Mutating a minibinder against a MurR/RpiR family regulator

Our target was a MurR/RpiR family transcriptional regulator from Rhodobacterales.

The target sequence: MGDDPWLMSDRLQEMRKEGSVDSAQLNQGLQLEIAALVGIYELAGSDEWHQEAKRLAKTEHVFVAGFQTERGLAQYFANQMQYLRDGVTLLDLAGGNFAEVLLTDHPAHLVIFEARRYSVLAKSLAEEARAAGVTVTLITDVFCDWGHDAADRVFAVPTQFNQFWDSTAQMASLSNLLIHSVFLQLGSEVVGRLNRIADLYGRFTGHVDRPARQGAKRTNDTEKSNRSEHDDS

The starting binder: GRRRRRRIEYLEKQLRNFKKYIKRALELGVSKEFLKEVVEEFFDRLFRNYRRDGKMRKILRRRRKEILKLLR

Predicted structure:
């Protein structure tokens, strides 16, 4: 079939012929997304969700992977997790670190983002990781039929909201809420970590002409000699 | 056996979650006509996943009928 990408299908062409988005179509899509979001917040109250957040917070190594259009979600999730804790690695086929999860000698957990047009690599990675003793969570759409065979946990979300393209917005919403749940699982030191990261970014992104008067407290007297956090004096 | 029992449990979980989603969408005011299209597309996709599995297809037919009753 020369028009396998559904962008060129008769249905997609028909949507283009209609040409405009009217308020009734937008409203129905909006309400479907709200219904999906309600489901995500209900899932966030489940034991399965809390076990996942705890695993993400506590497992020594966390690996994150995504394929095709879900690569961006995986990158986002990994970046956000890296703000919260050490030991988070984004697996990247192009970067050649794909096998890292299979070679780890330490407790590890793998999160895979995958939606329709499932990559053979996603299923294979999940199966191989589990065979290597790595726990696997799959975040996917409601159509995935292989997830429970290949993963220890599956979170599925709706992706169809009357648009030309399946939407990953609800996978992103789930990711944000899960990241928040991980923050809540971590100890009070995570606040210090986040404050330090924000301070470092301030020095690199927009405050180059206002030198940090010192990394110490906000006192104006950083020049006072012999001041340390513990100050053996 | 045990693998097949887990597959059935997973499918029933998918179907329960989908039913909840449809109920919420109906309560939020999505038209019944539009929701029928959503339900049909969902089940068409699942029937393709289980082309050679008569038991799973029987479960799908039963749950499809149940969910469509919500939209009468």

All the structures and binding changes described here were computed rather than measured.

We began with Arg45Leu, which was predicted to make the binder less sticky toward the target. Arg45, on the binder's second helix, had rested against the target's Phe143 and Arg116, despite sharing a positive charge with the latter. Leucine removed that pairing of like charges and touched only Phe143. Apparently the long, charged side chain was worth more than any repulsion it caused. The starting design remained the current lead.

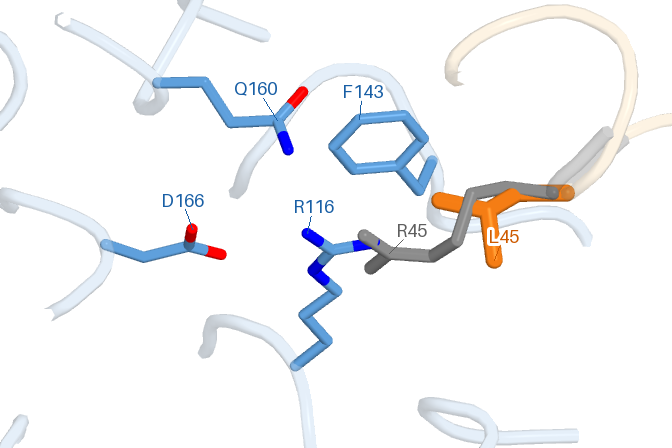
Arg45Leu, with the old side chain in gray, the new one in orange, and target residues including Arg116 and Phe143 in blue. Here and below, any dashes link polar atoms that lie close in one sampled model; the discussion ignores those that don't recur across predictions.

Under Arg24Tyr, on the first helix, predicted affinity went up. The arginine had lain across Ala35 and Val38 of a target helix and formed a salt bridge with its Glu42. Tyrosine covered the same nonpolar residues and hydrogen-bonded to Glu42, while the binder's Lys20 took over the salt bridge. A ring with a polar tip plausibly suited this greasy patch with an acid at its edge. The mutant became the current lead.

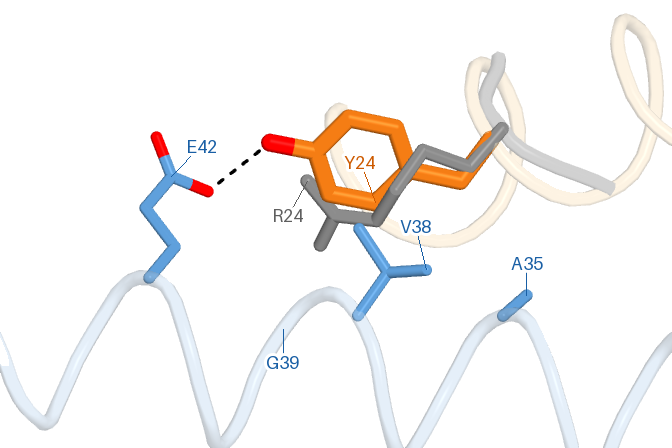
Arg24Tyr beside the target's Ala35, Val38 and Glu42.

Phe42Met, on the second helix, probably impaired binding, and by a large predicted margin. Both side chains sat against Val142 and Phe143 in a target loop. Elsewhere, though, the binder's Gln14 and Tyr21 lost their hydrogen bonds to the target backbone at Cys144 and Leu32, respectively. A flexible methionine may have seated the binder less firmly than the ring had. Phenylalanine stayed.

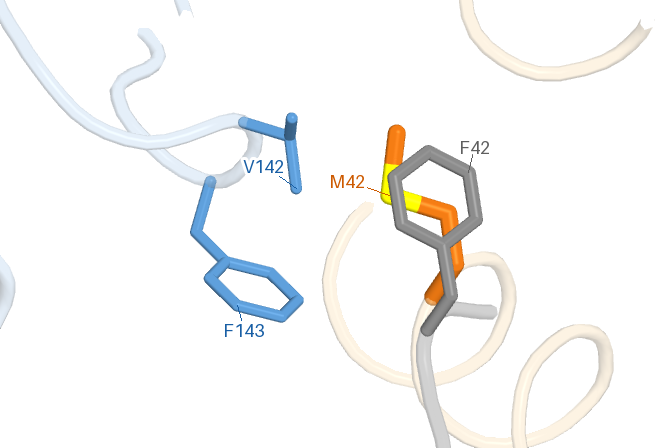
Phe42Met beside the target's Val142 and Phe143.

The mutant combining Arg7Asn, Leu28Tyr and Glu41Gln was expected to bind far less tightly than the current lead. On the first helix, Asn7 still hydrogen-bonded to the target's His148 but lacked arginine's salt bridge to Asp149. Tyr28 kept leucine's contacts with the target's Gln31, Ile34 and Ala35 and added Val38. Position 41, on the second helix, only grazed the target either way. The binder's Gln14 again let go of the target's Cys144. No single mutation could be blamed, and none was kept.

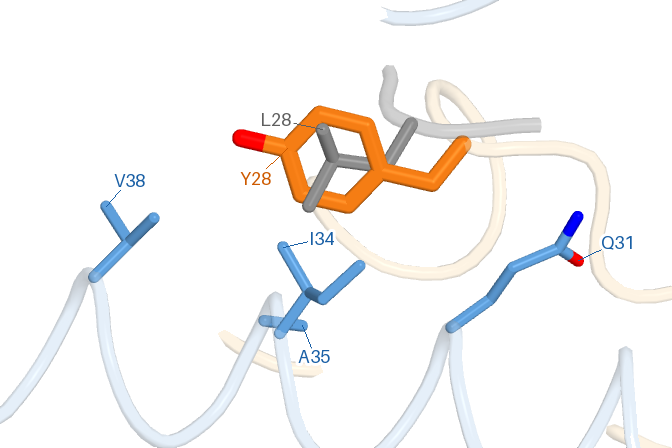
Leu28Tyr among the target's Gln31, Ile34, Ala35 and Val38.

With Arg45Tyr, modelled binding came out weaker than for the current lead. Tyrosine leaned on the target's Arg116 and Phe143, as arginine had, so touching both was evidently not enough. Farther off, the binder's Arg7 lost its salt bridge to the target's Asp149 and its Val30 left the target's Gln28, although its Arg6 gained a hydrogen bond to the target backbone at His148. The mutation was dropped.

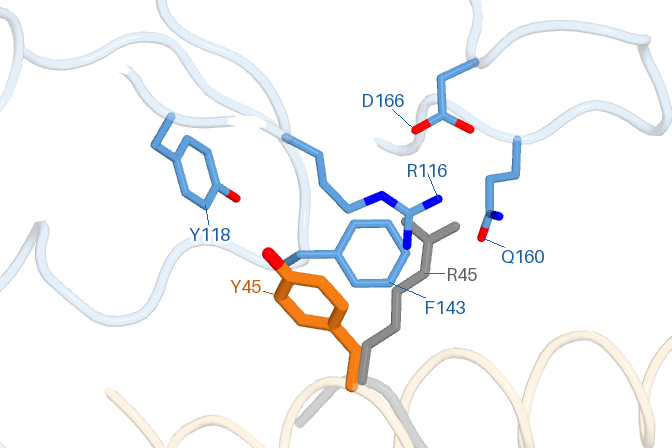
Arg45Tyr with the target's Arg116, Tyr118, Phe143, Gln160 and Asp166.

Together, Lys19Gln, Leu46Met and Arg64Lys left the binder about as sticky as before in the prediction. Positions 19 and 64, on the first and third helices, had no lasting contact with the target before or after. On the second helix, Leu46 had pressed against the target's Phe143, whereas methionine only brushed that loop. The binder's Val30 and Ser31 also lost their hold on the target's Gln28, at no apparent net cost. The current lead was unchanged.

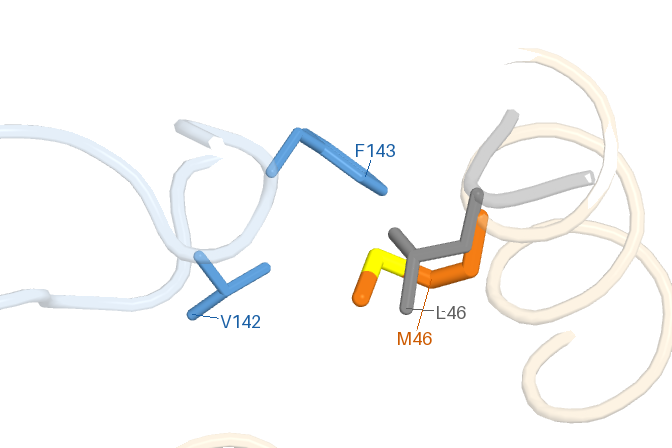
Leu46Met near the target's Val142 and Phe143.

Under Arg7Lys, Phe34Tyr, Leu35Asn and Phe42Met, computed affinity went down. Lys7 stayed against the target's His148 but lost arginine's hydrogen bond to it and the salt bridge to Asp149. On the second helix, Tyr34 kept phenylalanine's contacts with the target's Gln28, Leu32 and Asn162 and added a hydrogen bond to Asn162. Position 35 still hardly reached the target's Leu32, and Met42 still met Val142 and Phe143. Having hurt on its own, Phe42Met was a reasonable suspect, though the others may have contributed. The set was discarded.

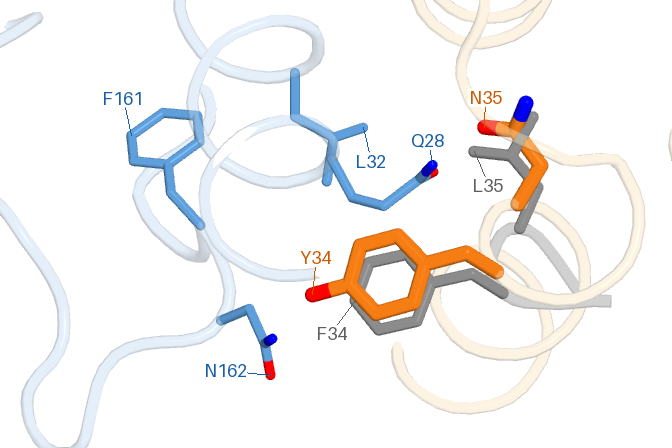
Phe34Tyr and Leu35Asn near the target's Gln28, Leu32 and Asn162.

Arg52Lys probably made no difference to binding, according to the prediction. This position lay in a binder loop, where neither side chain steadily engaged the target. The binder's Leu28 and Arg45 slipped off the target's Gln31 and Arg116, respectively, suggesting that those contacts were dispensable. Arg52 was retained.

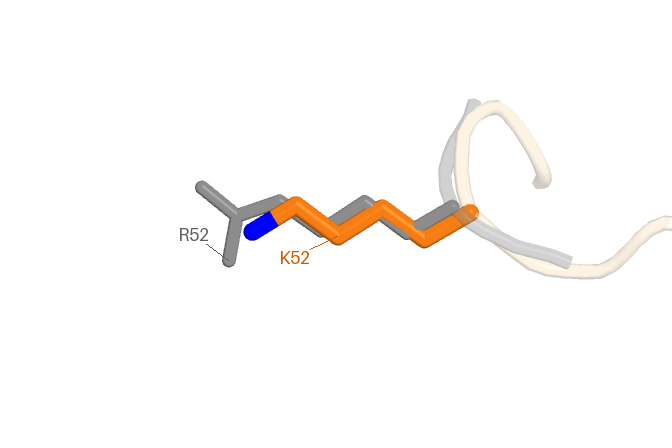
Arg52Lys, with no target residue close enough to be drawn.

The Arg45Leu mutant, this time built on the design carrying Tyr24, was expected to bind far less tightly than the current lead. Leucine again kept the target's Phe143 and gave up Arg116. Now the binder's Tyr10 and Gln14 also lost their hydrogen bonds to the target backbone at Cys144, and its Val30 left the target's Gln28. Arginine may have helped position the binder along the target loop, and it stayed.

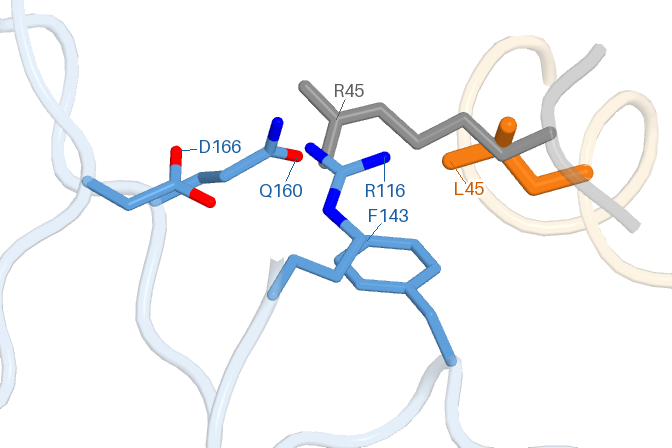
Arg45Leu with the target's Arg116, Phe143, Gln160 and Asp166.

With Lys20Arg, Leu35Phe and Tyr50Phe, predicted binding came out weaker. Arg20 preserved the salt bridge to the target's Glu42, and Phe35 made fuller contact with the target's Leu32 than leucine had. Position 50, on the second helix, shifted from the target's Asp145 to His148. Meanwhile the binder's Tyr10 traded the target's Cys144 and Val154 for Asp152, and its Tyr21 no longer nestled against Leu32. That rearrangement may have outweighed any local gain. The current lead stood.

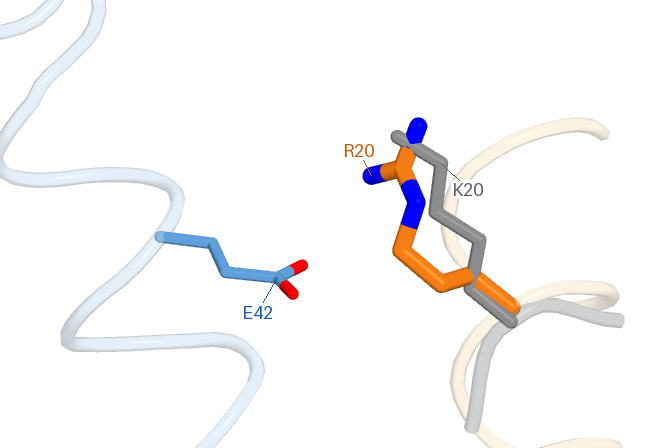
Lys20Arg beside the target's Glu42.

Lys13Phe, on the first helix, rendered the modelled binder less sticky. Lysine had formed a salt bridge with the target's Glu48, while phenylalanine, with no charge to offer, found no steady partner. Hydrogen bonds from the binder's Gln14, Tyr21 and Ser31 to the target's Cys144, Leu32 and Gln28 also disappeared. The charge pair seemed to help anchor the helix, and Lys13 was kept.

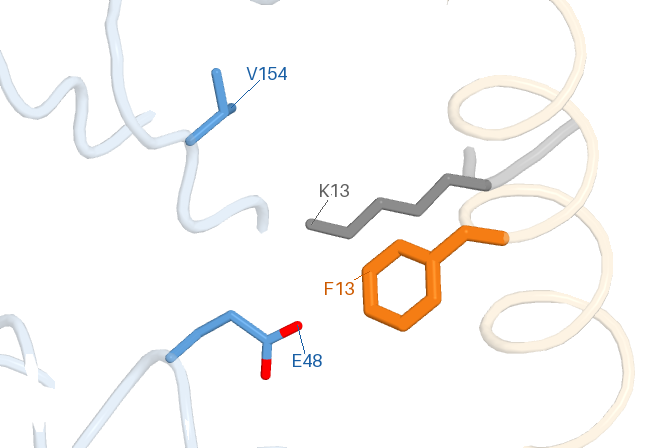
Lys13Phe near the target's Glu48 and Val154.

Under Ser31Glu, Val38Tyr and Phe42Tyr, predicted affinity rose. On the second helix, Val38 had scarcely reached the target's Leu32; the longer tyrosine lay against Leu32 and Gln160 and hydrogen-bonded to the Gln160 backbone. Tyr42 kept a ring on the target's Val142 and Phe143 and added a hydrogen bond to the Val142 backbone. In the binder's loop, Glu31 gave up serine's hydrogen bond to the target's Gln28. Loops often leave backbone groups available to a hydroxyl, which may explain the gain, although no mutation was tested alone. All three entered the current lead.

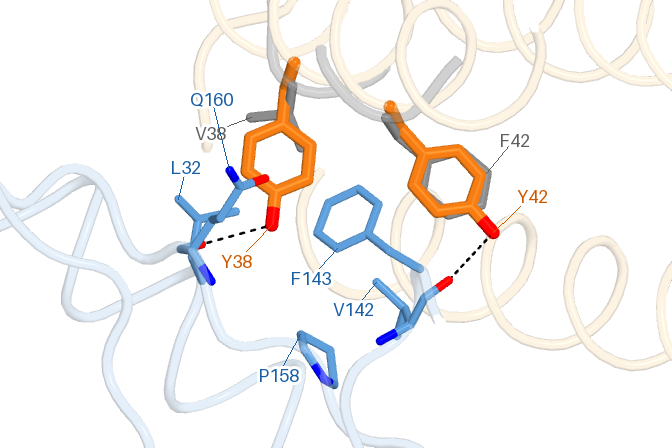
Phe42Tyr and Val38Tyr with the target's Leu32, Val142, Phe143 and Gln160.

Arg6Val, Tyr42Trp and Arg45Met together probably impaired binding, and the predicted loss was large. Val6, on the first helix, removed a positive charge near the target's Arg130 but made no contact of its own. The bulkier Trp42 still touched the target's Val142 and Phe143, without tyrosine's hydrogen bond. Met45 kept Phe143 but lost the hydrogen bond that arginine by then made to the target backbone at Arg116. The binder's Gln14 also parted from the target's Cys144. Either second-helix mutation could have disturbed the fit along that loop, and the set was dropped.

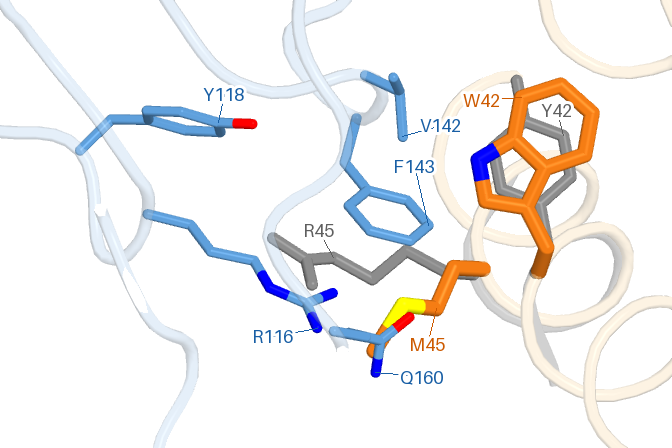
Tyr42Trp and Arg45Met near the target's Arg116, Val142 and Phe143.

With Arg48Tyr, computed binding came out about equal to that of the current lead. Neither side chain at this second-helix position held on to the target. The binder's Tyr42 lost its hydrogen bond to the target's Val142, a hint that this bond mattered little. The mutation was not carried forward.

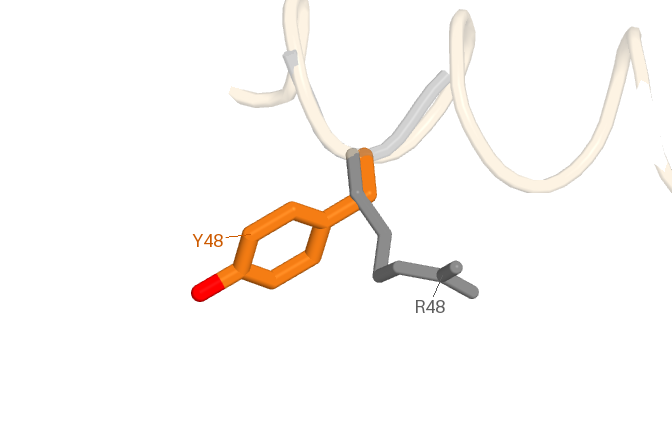
Arg48Tyr, with no target residue near enough to be shown.

The mutant carrying Arg7Lys, Tyr21Phe, Val30Ala and Leu46Gln was expected to bind more tightly than the current lead. Lys7 rested on the target's His148 without arginine's hydrogen bond. Phe21, on the first helix, lost the hydroxyl's bond to the target backbone but kept its ring among Leu32, Ala35, Ala36 and Pro158. In the binder's loop, Ala30 held the target's Gln31 and released Leu32, while the neighbouring Glu31 gained a backbone hydrogen bond to the target's Gln28. Gln46 settled against the target's Phe143, which leucine by then only grazed, and the binder's Tyr42 lost its bond to Val142. These mixed changes did not clearly explain the gain, but all four mutations were kept.

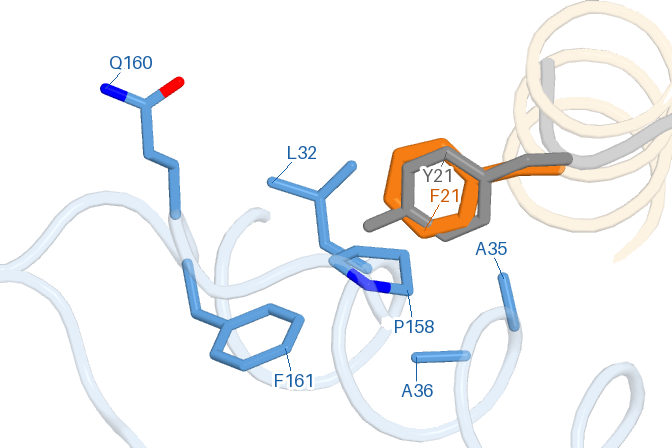
Tyr21Phe among the target's Leu32, Ala35, Ala36 and Pro158.

That mutant was the best overall, predicted to bind far better than the starting design, with a confidently modelled interface. It carried Arg7Lys, Tyr21Phe, Arg24Tyr, Val30Ala, Ser31Glu, Val38Tyr, Phe42Tyr and Leu46Gln.

The final sequence: GRRRRRKIEYLEKQLRNFKKFIKYALELGAEKEFLKEYVEEYFDRQFRNYRRDGKMRKILRRRRKEILKLLR

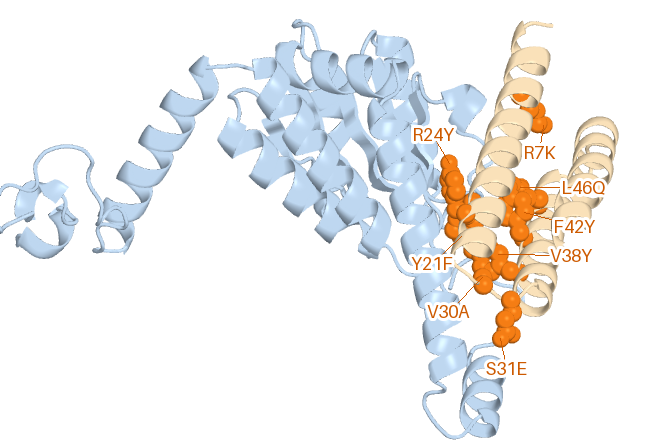
The whole final complex, with the target in pale blue, the binder in pale orange, and side chains that differ from the start as orange spheres.

So what did this target want? Along its helix from Gln28 to Glu42, the predictions favored nonpolar and aromatic cover from the binder's Phe21, Tyr24, Leu28 and Phe34, with Tyr24 the only gain traced to a single mutation. Against the target loops around Phe143 and Gln160, they favored tyrosine at binder position 38, a six-membered aromatic ring at 42 and arginine at 45. They also favored a positive Lys13 opposite the target's Glu48, and retained the hydrogen bonds from the binder's Tyr10, Gln14 and Asn49 to the target backbone between Val142 and Cys144.

The predictions argued against methionine at binder position 42, and less certainly against tryptophan there or tyrosine at 28, both tried only alongside other mutations. Replacing Arg45 never paid, despite the like charge nearby, and mutations away from the interface brought no gain. The most consistent warning was a disturbed grip on the target's loop: every large predicted loss came with a broken hydrogen bond between the binder's Gln14 and the target's Cys144.